Editing a minibinder against an ASCH domain-containing protein

Target, an ASCH domain-containing protein: MEKIKTYVLTLSKFFPSTHIRKGEPTSFRDAFNAGQVFNRGSACLYRHPKKHTIRSNYPLWLKRITEVQAGKAVLSVRQWTGKPYRSPQEEIAILTNEDGLGIQELKMIDLFRPTTINGNRVELPDLAANDGLSFNDWYDWFKSYDLKQPMAIIHFTKFRY

Starting minibinder: MSSKNEAKQFMEELKQKYERGEINFEELKEIARKVAKQQGEEDFAPYVEDFKTAKEVRAFISFILDPEDYPPDLFNQ

Predicted complex (target, then binder):
Amino acid sequence: MEKIKTYVLTLSKFFPSTHIRKGEPTSFRDAFNAGQVFNRGSACLYRHPKKHTIRSNYPLWLKRITEVQAGKAVLSVRQWTGKPYRSPQEEIAILTNEDGLGIQELKMIDLFRPTTINGNRVELPDLAANDGLSFNDWYDWFKSYDLKQPMAIIHFTKFRY
Amino acid sequence: MSSKNEAKQFMEELKQKYERGEINFEELKEIARKVAKQQGEEDFAPYVEDFKTAKEVRAFISFILDPEDYPPDLFNQ
Repeated sequence: MEKIKTYVLTLSKFFPSTHIRKGEPTSFRDAFNAGQVFNRGSACLYRHPKKHTIRSNYPLWLKRITEVQAGKAVLSVRQWTGKPYRSPQEEIAILTNEDGLGIQELKMIDLFRPTTINGNRVELPDLAANDGLSFNDWYDWFKSYDLKQPMAIIHFTKFRY
Repeated sequence: MSSKNEAKQFMEELKQKYERGEINFEELKEIARKVAKQQGEEDFAPYVEDFKTAKEVRAFISFILDPEDYPPDLFNQ
């Protein structure tokens, strides 16, 4: 049996230094867990269950997630236990194809207009909520990103746009 | 050649360039920021400003280039 690869995806524990809320907890672990409760079909009272994350470099992530979907890899979702790159990481989940792991391409015109994903109109506040953020926090997170390059929506659940 | 071998070769070449003075510490940090962006780890690029030695910056780049092989406690050794 060929050895199964592990790809690492690190969720930010604190808002980054470029964000107005820098150093405050993101609560992404709680939001991620709420997303998994939703994924299992249970009632969830969490305000913004985190159903996915958004990352730069769509081609890179497409390759990785495709390998997980094919059963050739798993996705280790981790957080730093303290300061990034100065502390151990904690594995908060291992995701496989059975969890509904997937990927969709995201190409935004800007951070104000609705986007199109898989031919469906998607309002940005809905995209932000599924990312586990209010729209204002999501906007402040992505305002410095290069929107000309396609991004990856990496789904932690069966939800799809 | 495997992506692990390519990353290893890149890291050795980068170390030699720095030791020879072909790039300085600030240029090394800029390379680290670019690598983080290229590898879909943009959120962690600002942490490069926290590093005070070239060894730390190279360890950051190495982890970003090959995260599937990164042990969870690499930076606690």

All structures and outcomes described here are computed, not measured in experiments.

The starting design is the first baseline. Its Phe63 rests against the target's Trp80, Tyr85 and Gln89, while its Phe75 grazes target Arg86. Is complex formation predicted to be favoured or disfavoured by F63Y+F75Y?

Neither; the prediction is about the same, and the baseline stays. Tyr63 keeps those neighbours and adds hydrogen bonds to target Thr10 and Gln89, while Tyr75 makes no lasting contact. The new bonds may only repay the cost of taking a hydroxyl out of water.

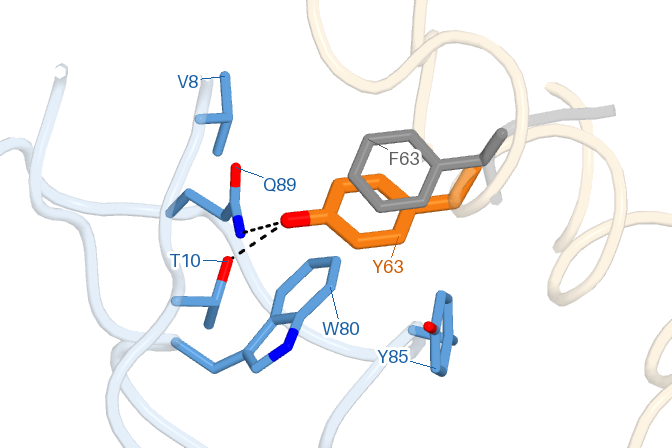
F63Y is shown with the old side chain in gray, the new one in orange and target residues, including Thr10, Trp80, Tyr85 and Gln89, in blue. Throughout, dashed lines are the polar contacts of just the one model drawn; some don't hold up in repeat predictions, and the text doesn't count them.

Binder Asp43 hydrogen-bonds to target Trp141 and Tyr145, and binder Phe44 lies against target Thr10, Trp80, Pro84 and Tyr85. What is the expected affinity change for D43N+F44E?

An increase, making this the baseline. Asn43 gives up both bonds and leans on target Arg55, Glu44 hydrogen-bonds to target Tyr85, and binder Pro46 reaches target Pro16. An acceptor may suit the tyrosine's hydroxyl better than a phenyl ring does, though neither edit is tested alone.

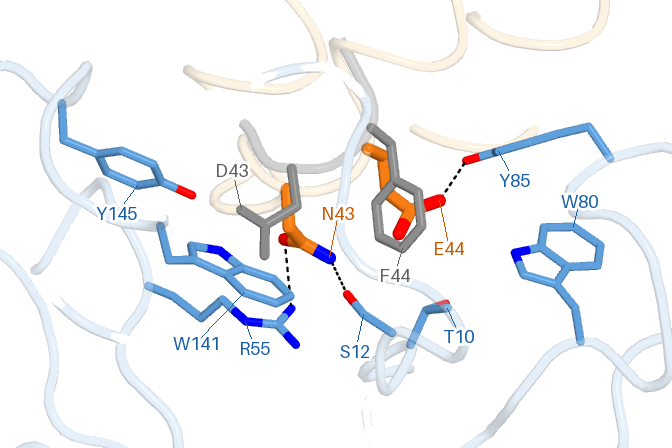
D43N+F44E is shown with target Arg55, Trp80, Tyr85, Trp141 and Tyr145.

Binder Glu42 sits against target Tyr145, and binder Phe60 against target Tyr85. Is predicted binding impaired by E42R+F60L?

Yes, severely, and both edits are dropped. No reliable arrangement of the complex emerges, so there are no new contacts to read. Reversing a charge in the binder's acidic stretch near target Arg55 is a plausible cause.

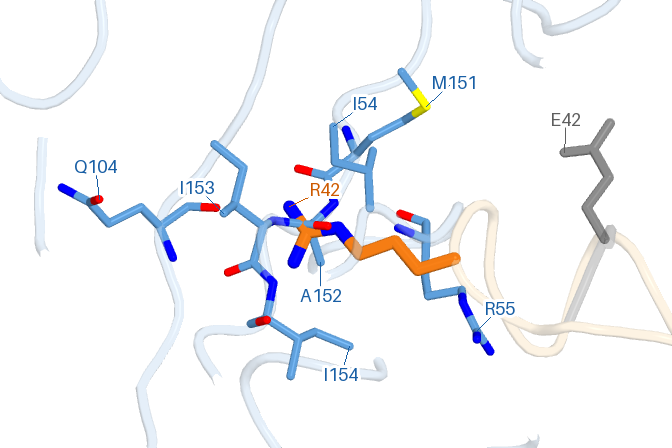
E42R, with the variant laid onto the earlier design's pose, is shown near target Ile54, Arg55 and Gln104.

Binder Asn43 leans on target Arg55, and binder Pro72 on target Pro88. Is N43D+P72R likely to be harmful to binding?

No, it is predicted to be beneficial, and it becomes the baseline. Asp43 forms a salt bridge with Arg55 and recovers its hydrogen bonds to target Trp141 and Tyr145, while Arg72 still touches Pro88. A carboxylate can pair with a positive charge while accepting bonds from two donors, which probably explains the gain. It also hints that Glu44 drove the earlier improvement.

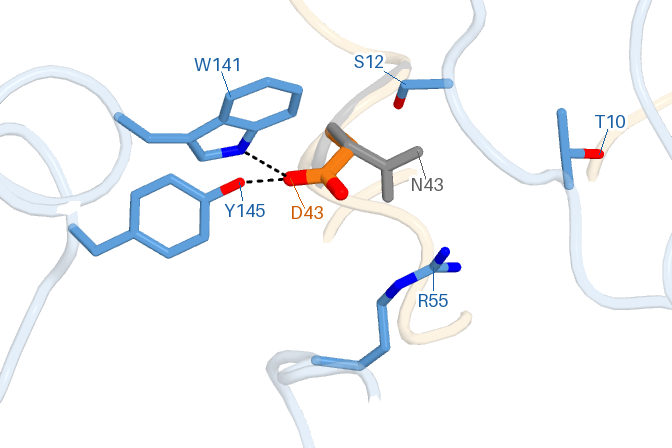
N43D is shown with target Arg55, Trp141 and Tyr145.

Binder Glu44 hydrogen-bonds to target Tyr85, and binder Phe63 lies against target Trp80, Tyr85 and Gln89. Which direction does predicted binding move with E44R+F63S?

Sharply downward, so the baseline stands. The complex has no dependable predicted structure. One edit replaces an acceptor with a long, positive donor and the other removes a ring from an aromatic patch, so either could be responsible.

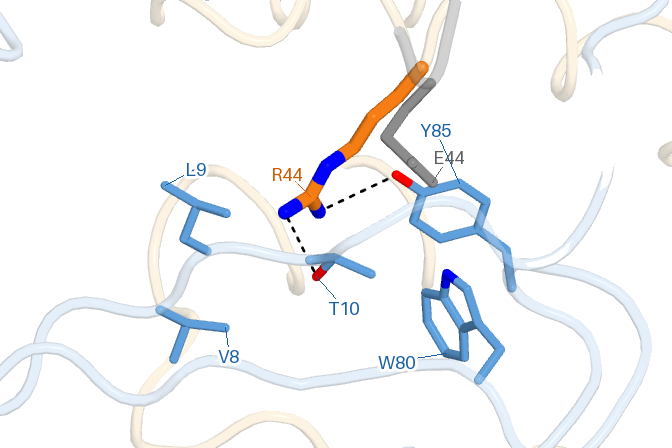
E44R is shown with target Thr10, Trp80 and Tyr85.

The binder's Phe60 and Phe75 both now touch target Tyr85. Is complex formation predicted to be favoured or disfavoured by F60L+F75M?

Disfavoured, and the design is set aside. Leu60 still meets Tyr85, but Met75 only brushes target Ser87, and binder Glu44 no longer nestles against the tyrosine. Removing two rings at once may leave Tyr85 too thinly covered.

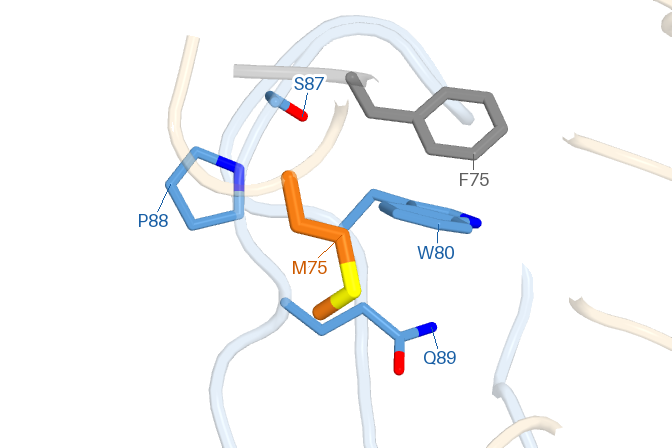
F75M, with the old binder laid onto the new pose, is shown near target Trp80, Ser87, Pro88 and Gln89.

Binder Asp43 links target Arg55, Trp141 and Tyr145, while binder Tyr70 and Phe75 rest on target Trp80 and Tyr85, respectively. What is the expected affinity change for D43Y+Y70F+F75R?

A large decrease, and none of the edits is kept. Tyr43 lies against target Ser12, Arg55 and Trp141 and makes a hydrogen bond involving backbone with Tyr145, but the salt bridge is gone. Phe70 and Arg75 have no steady partners. Bulk seems a poor substitute for charge at 43, although the two loop edits may share the blame.

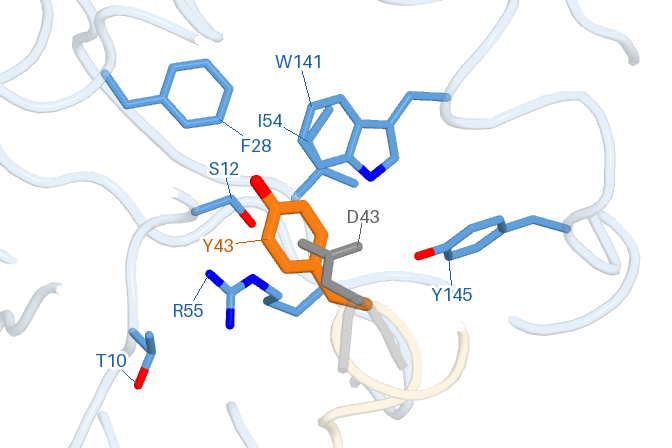
D43Y is shown with target Ser12, Arg55, Trp141 and Tyr145.

Binder Phe60 presses on target Tyr85, which binder Ile64 only skims. Is predicted binding impaired by F60L+I64Q?

Not at all; it is enhanced, and this becomes the baseline. Leu60 keeps the contact, and Gln64 adds a hydrogen bond to Tyr85. Binder Glu41 gains a bond to the backbone of target Thr10, and binder Glu44 one to target Trp80, although binder Tyr47 leaves Tyr85. Since F60L also appears in two poorer designs, the likelier source of the gain is glutamine, whose amide gives the tyrosine a polar partner.

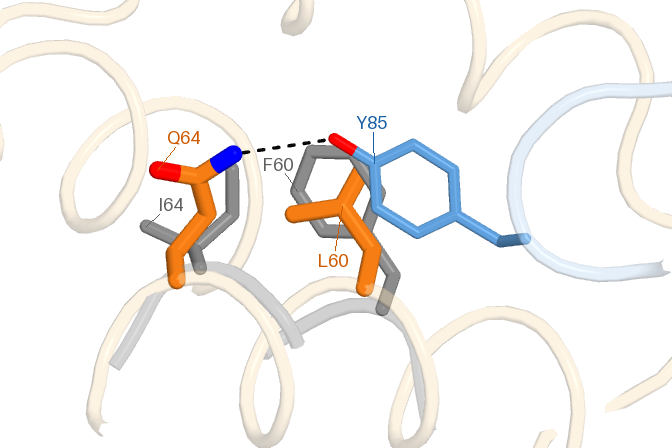
F60L+I64Q is shown with target Tyr85.

Binder Gln38 makes a backbone hydrogen bond with target Asn57, and binder Glu44 touches target Thr10 and bonds to Trp80 and Tyr85. Is Q38R+E44D likely to be harmful to binding?

Yes, it is predicted to be very harmful, and it is discarded. Arg38 keeps the backbone bond, but Asp44 holds only Tyr85. Binder Glu41 also loses its bond to Thr10, and binder Asp43 its salt bridge to target Arg55. Aspartate has glutamate's charge but is one carbon shorter, which suggests that reach matters here.

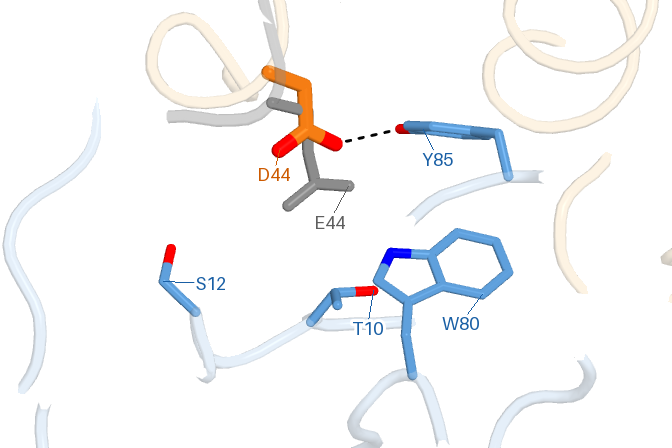
E44D is shown with target Thr10, Trp80 and Tyr85.

In the binder's terminal loop, Arg72 and Asp73 currently have no steady partners, while Phe75 lies against target Ser87 and Pro88. Which direction does predicted binding move with R72P+D73N+F75W?

Upward, and all three edits enter the baseline. Pro72 settles against target Arg78 and Glu91, and Asn73 touches Pro88 and pairs backbone to backbone with target Gln89. Trp75 only grazes target Glu90. Binder Glu68 and Tyr70 gain hydrogen bonds to target Thr6 and Arg78, respectively. Proline's stiffness and one less negative charge near the target's glutamates may help the loop lie flat, but the contributions cannot be separated.

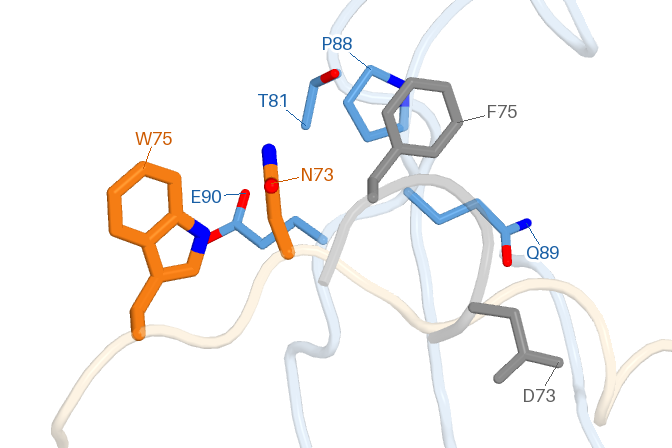
D73N+F75W, with the old binder laid onto the new pose, is shown near target Pro88, Gln89 and Glu90.

Binder Glu44 spans target Thr10, Trp80 and Tyr85, and binder Leu60 sits against that same tyrosine. Is complex formation predicted to be favoured or disfavoured by E44N+L60M?

Strongly disfavoured, leaving the baseline unchanged. Met60 preserves its contact, but Asn44 reaches only Tyr85, and binder Glu41 again loses its bond to Thr10. The resemblance to Asp44 suggests that a short polar side chain, charged or not, cannot bridge this site.

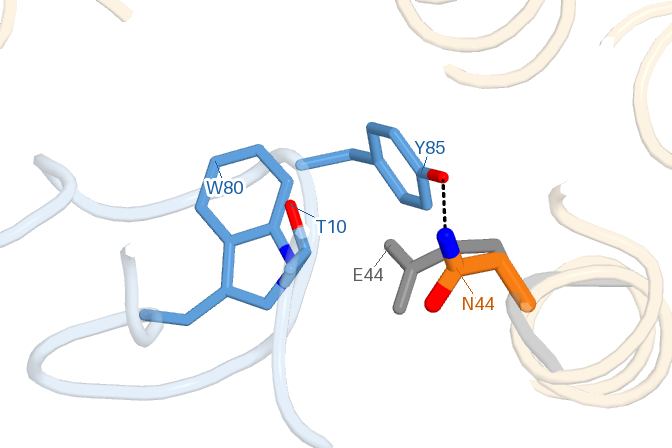
E44N is shown with target Thr10, Trp80 and Tyr85.

Binder Gln38 has its backbone bond with target Asn57, binder Leu60 touches target Tyr85, and binder Trp75 skims target Glu90. What is the expected affinity change for Q38A+L60F+W75R?

A decrease, so these edits are dropped. Ala38 and Phe60 retain the old contacts, while Arg75 finds no lasting partner. Elsewhere, binder Glu42 replaces Lys37 in bonding to target Ser56, and binder Glu56 lies less snugly against target Arg86. These small shifts do not clearly explain the loss.

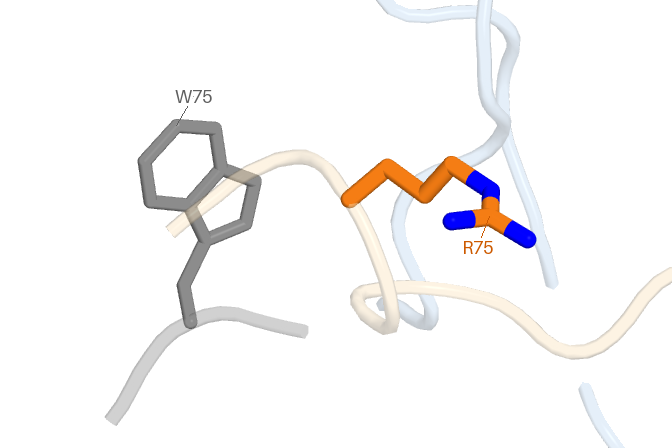
W75R is shown with the old binder laid onto the new pose and no target residue close enough to draw.

Binder Phe63 fits against target Trp80, Tyr85 and Gln89, while binder Asn73 touches target Pro88 and shares a backbone bond with Gln89. Is predicted binding impaired by F63Q+N73I?

Yes, greatly, and the baseline is retained. Gln63 hardly reaches its three neighbours, and Ile73 keeps the backbone bond but leaves Pro88. A few hydrogen bonds form elsewhere, but others break, as does the salt bridge from binder Asp43 to target Arg55. A flexible amide probably cannot replace the broad face of a ring at 63.

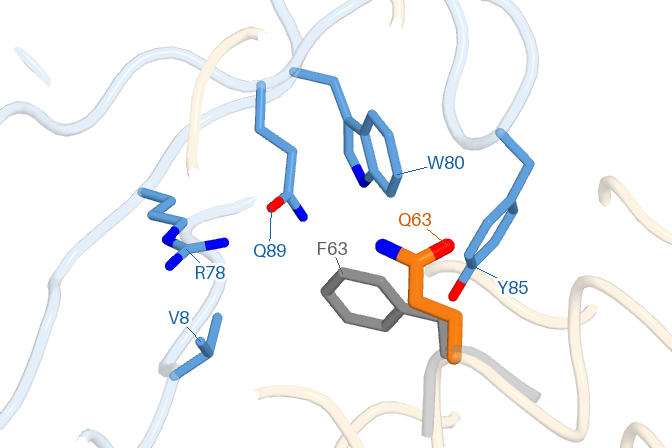
F63Q is shown with target Trp80, Tyr85 and Gln89.

Binder Ala59 lightly touches target Tyr85, and binder Tyr70 makes a backbone hydrogen bond with target Arg78. Is A59V+Y70H likely to be harmful to binding?

Yes, the predicted harm is large, and neither edit is kept. Val59 and His70 both lack steady target contacts. Despite some gains nearby, binder Lys37, Gln39 and Gly40 lose backbone bonds with target Ser56, Arg64 and Trp61. The binder may sit differently, perhaps because branched valine fits its helix poorly or histidine unsettles the loop.

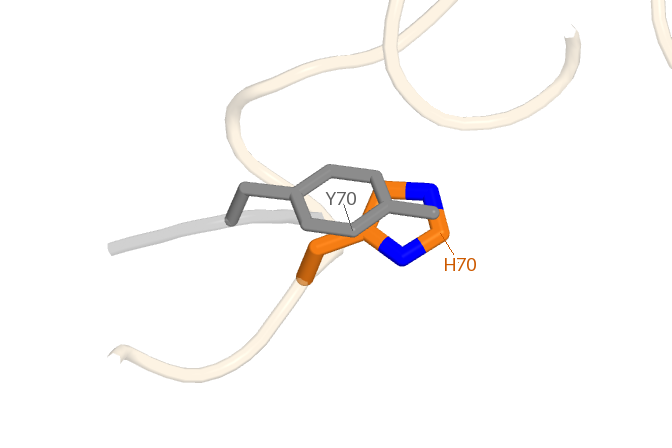
Y70H is shown with no target residue close enough to draw.

Binder Phe63 meets target Trp80, Tyr85 and Gln89, and binder Pro72 rests on target Arg78 and Glu91. Which direction does predicted binding move with F63L+P72W?

Downward, so the baseline holds. Leu63 keeps Trp80 and Tyr85 but misses Gln89, and Trp72 makes no stable contact. Binder Glu68 and Tyr70 lose their bonds to target Thr6 and Arg78, although binder Pro67 gains one to Arg78. Leucine seems to fill the aromatic patch only partly, and tryptophan may dislodge the loop.

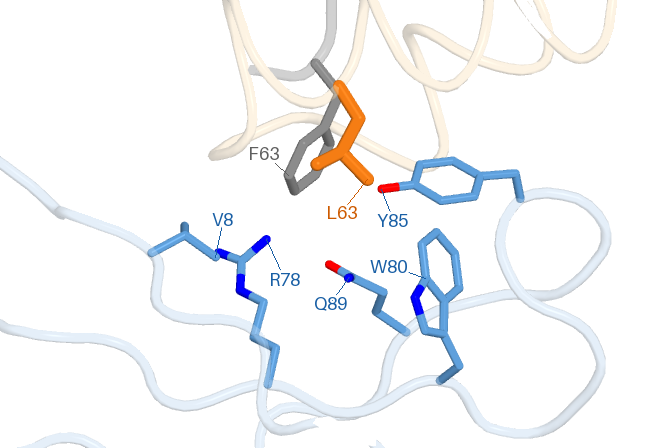
F63L is shown with target Trp80, Tyr85 and Gln89.

Binder Glu41 bonds to the backbone of target Thr10 and forms a salt bridge with target Arg55, while binder Phe63 lies against target Trp80, Tyr85 and Gln89. Is complex formation predicted to be favoured or disfavoured by E41G+F63Y?

Heavily disfavoured, and the edits are rejected. Gly41 loses both links, and binder Asp43 loses its bond to target Trp141. Tyr63 again hydrogen-bonds to Thr10 and Gln89, though it leaves Trp80. Because F63Y was tolerated in the starting background, removing the glutamate is the more probable cause.

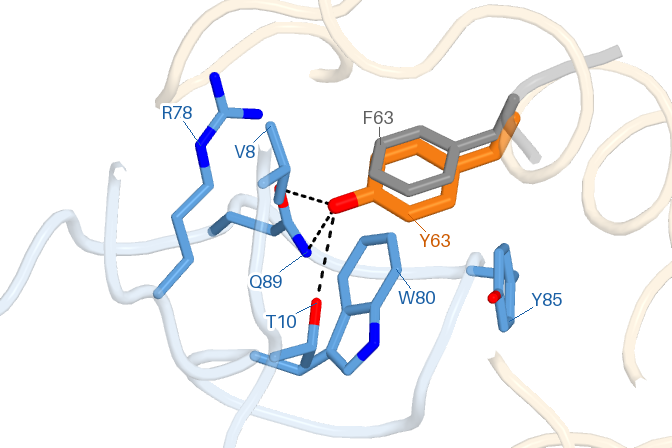
F63Y is shown with target Thr10, Trp80, Tyr85 and Gln89.

The best design overall is the baseline reached with R72P+D73N+F75W. It differs from the start by F44E+F60L+I64Q+D73N+F75W and is predicted to bind far better, with a confidently modelled interface.

Its sequence: MSSKNEAKQFMEELKQKYERGEINFEELKEIARKVAKQQGEEDEAPYVEDFKTAKEVRALISFQLDPEDYPPNLWNQ

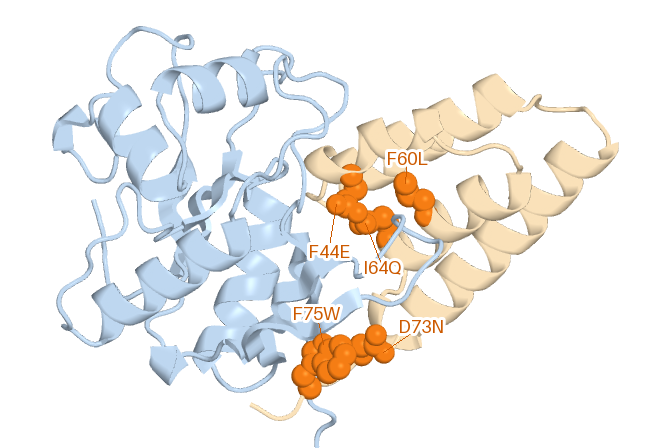
The whole final complex is shown with the target in pale blue, the binder in pale orange and side chains that differ from the start as orange spheres.

Against this target, the predictions favour an acidic stretch at binder positions 41 to 44. Glu41 and Asp43 pair with target Arg55, and Asp43 also bonds to target Trp141 and Tyr145. Glu44 has the length to join target Trp80 and Tyr85. Around that tyrosine, the favoured binder residues are a ring at 63, a hydrophobic side chain such as leucine at 60 and glutamine at 64. Binder Glu56 adds a salt bridge to target Arg86, while Tyr70, Pro72 and Asn73 hold the loop along the target's strands.

The predictions discourage arginine at binder positions 42 or 44, glycine at 41, tyrosine at 43, shorter side chains at 44, and replacing the ring at 63 or the tyrosine at 70. Every edit was tested alongside others, so these preferences remain inferences, best supported where several designs agree, as at 44 and 63.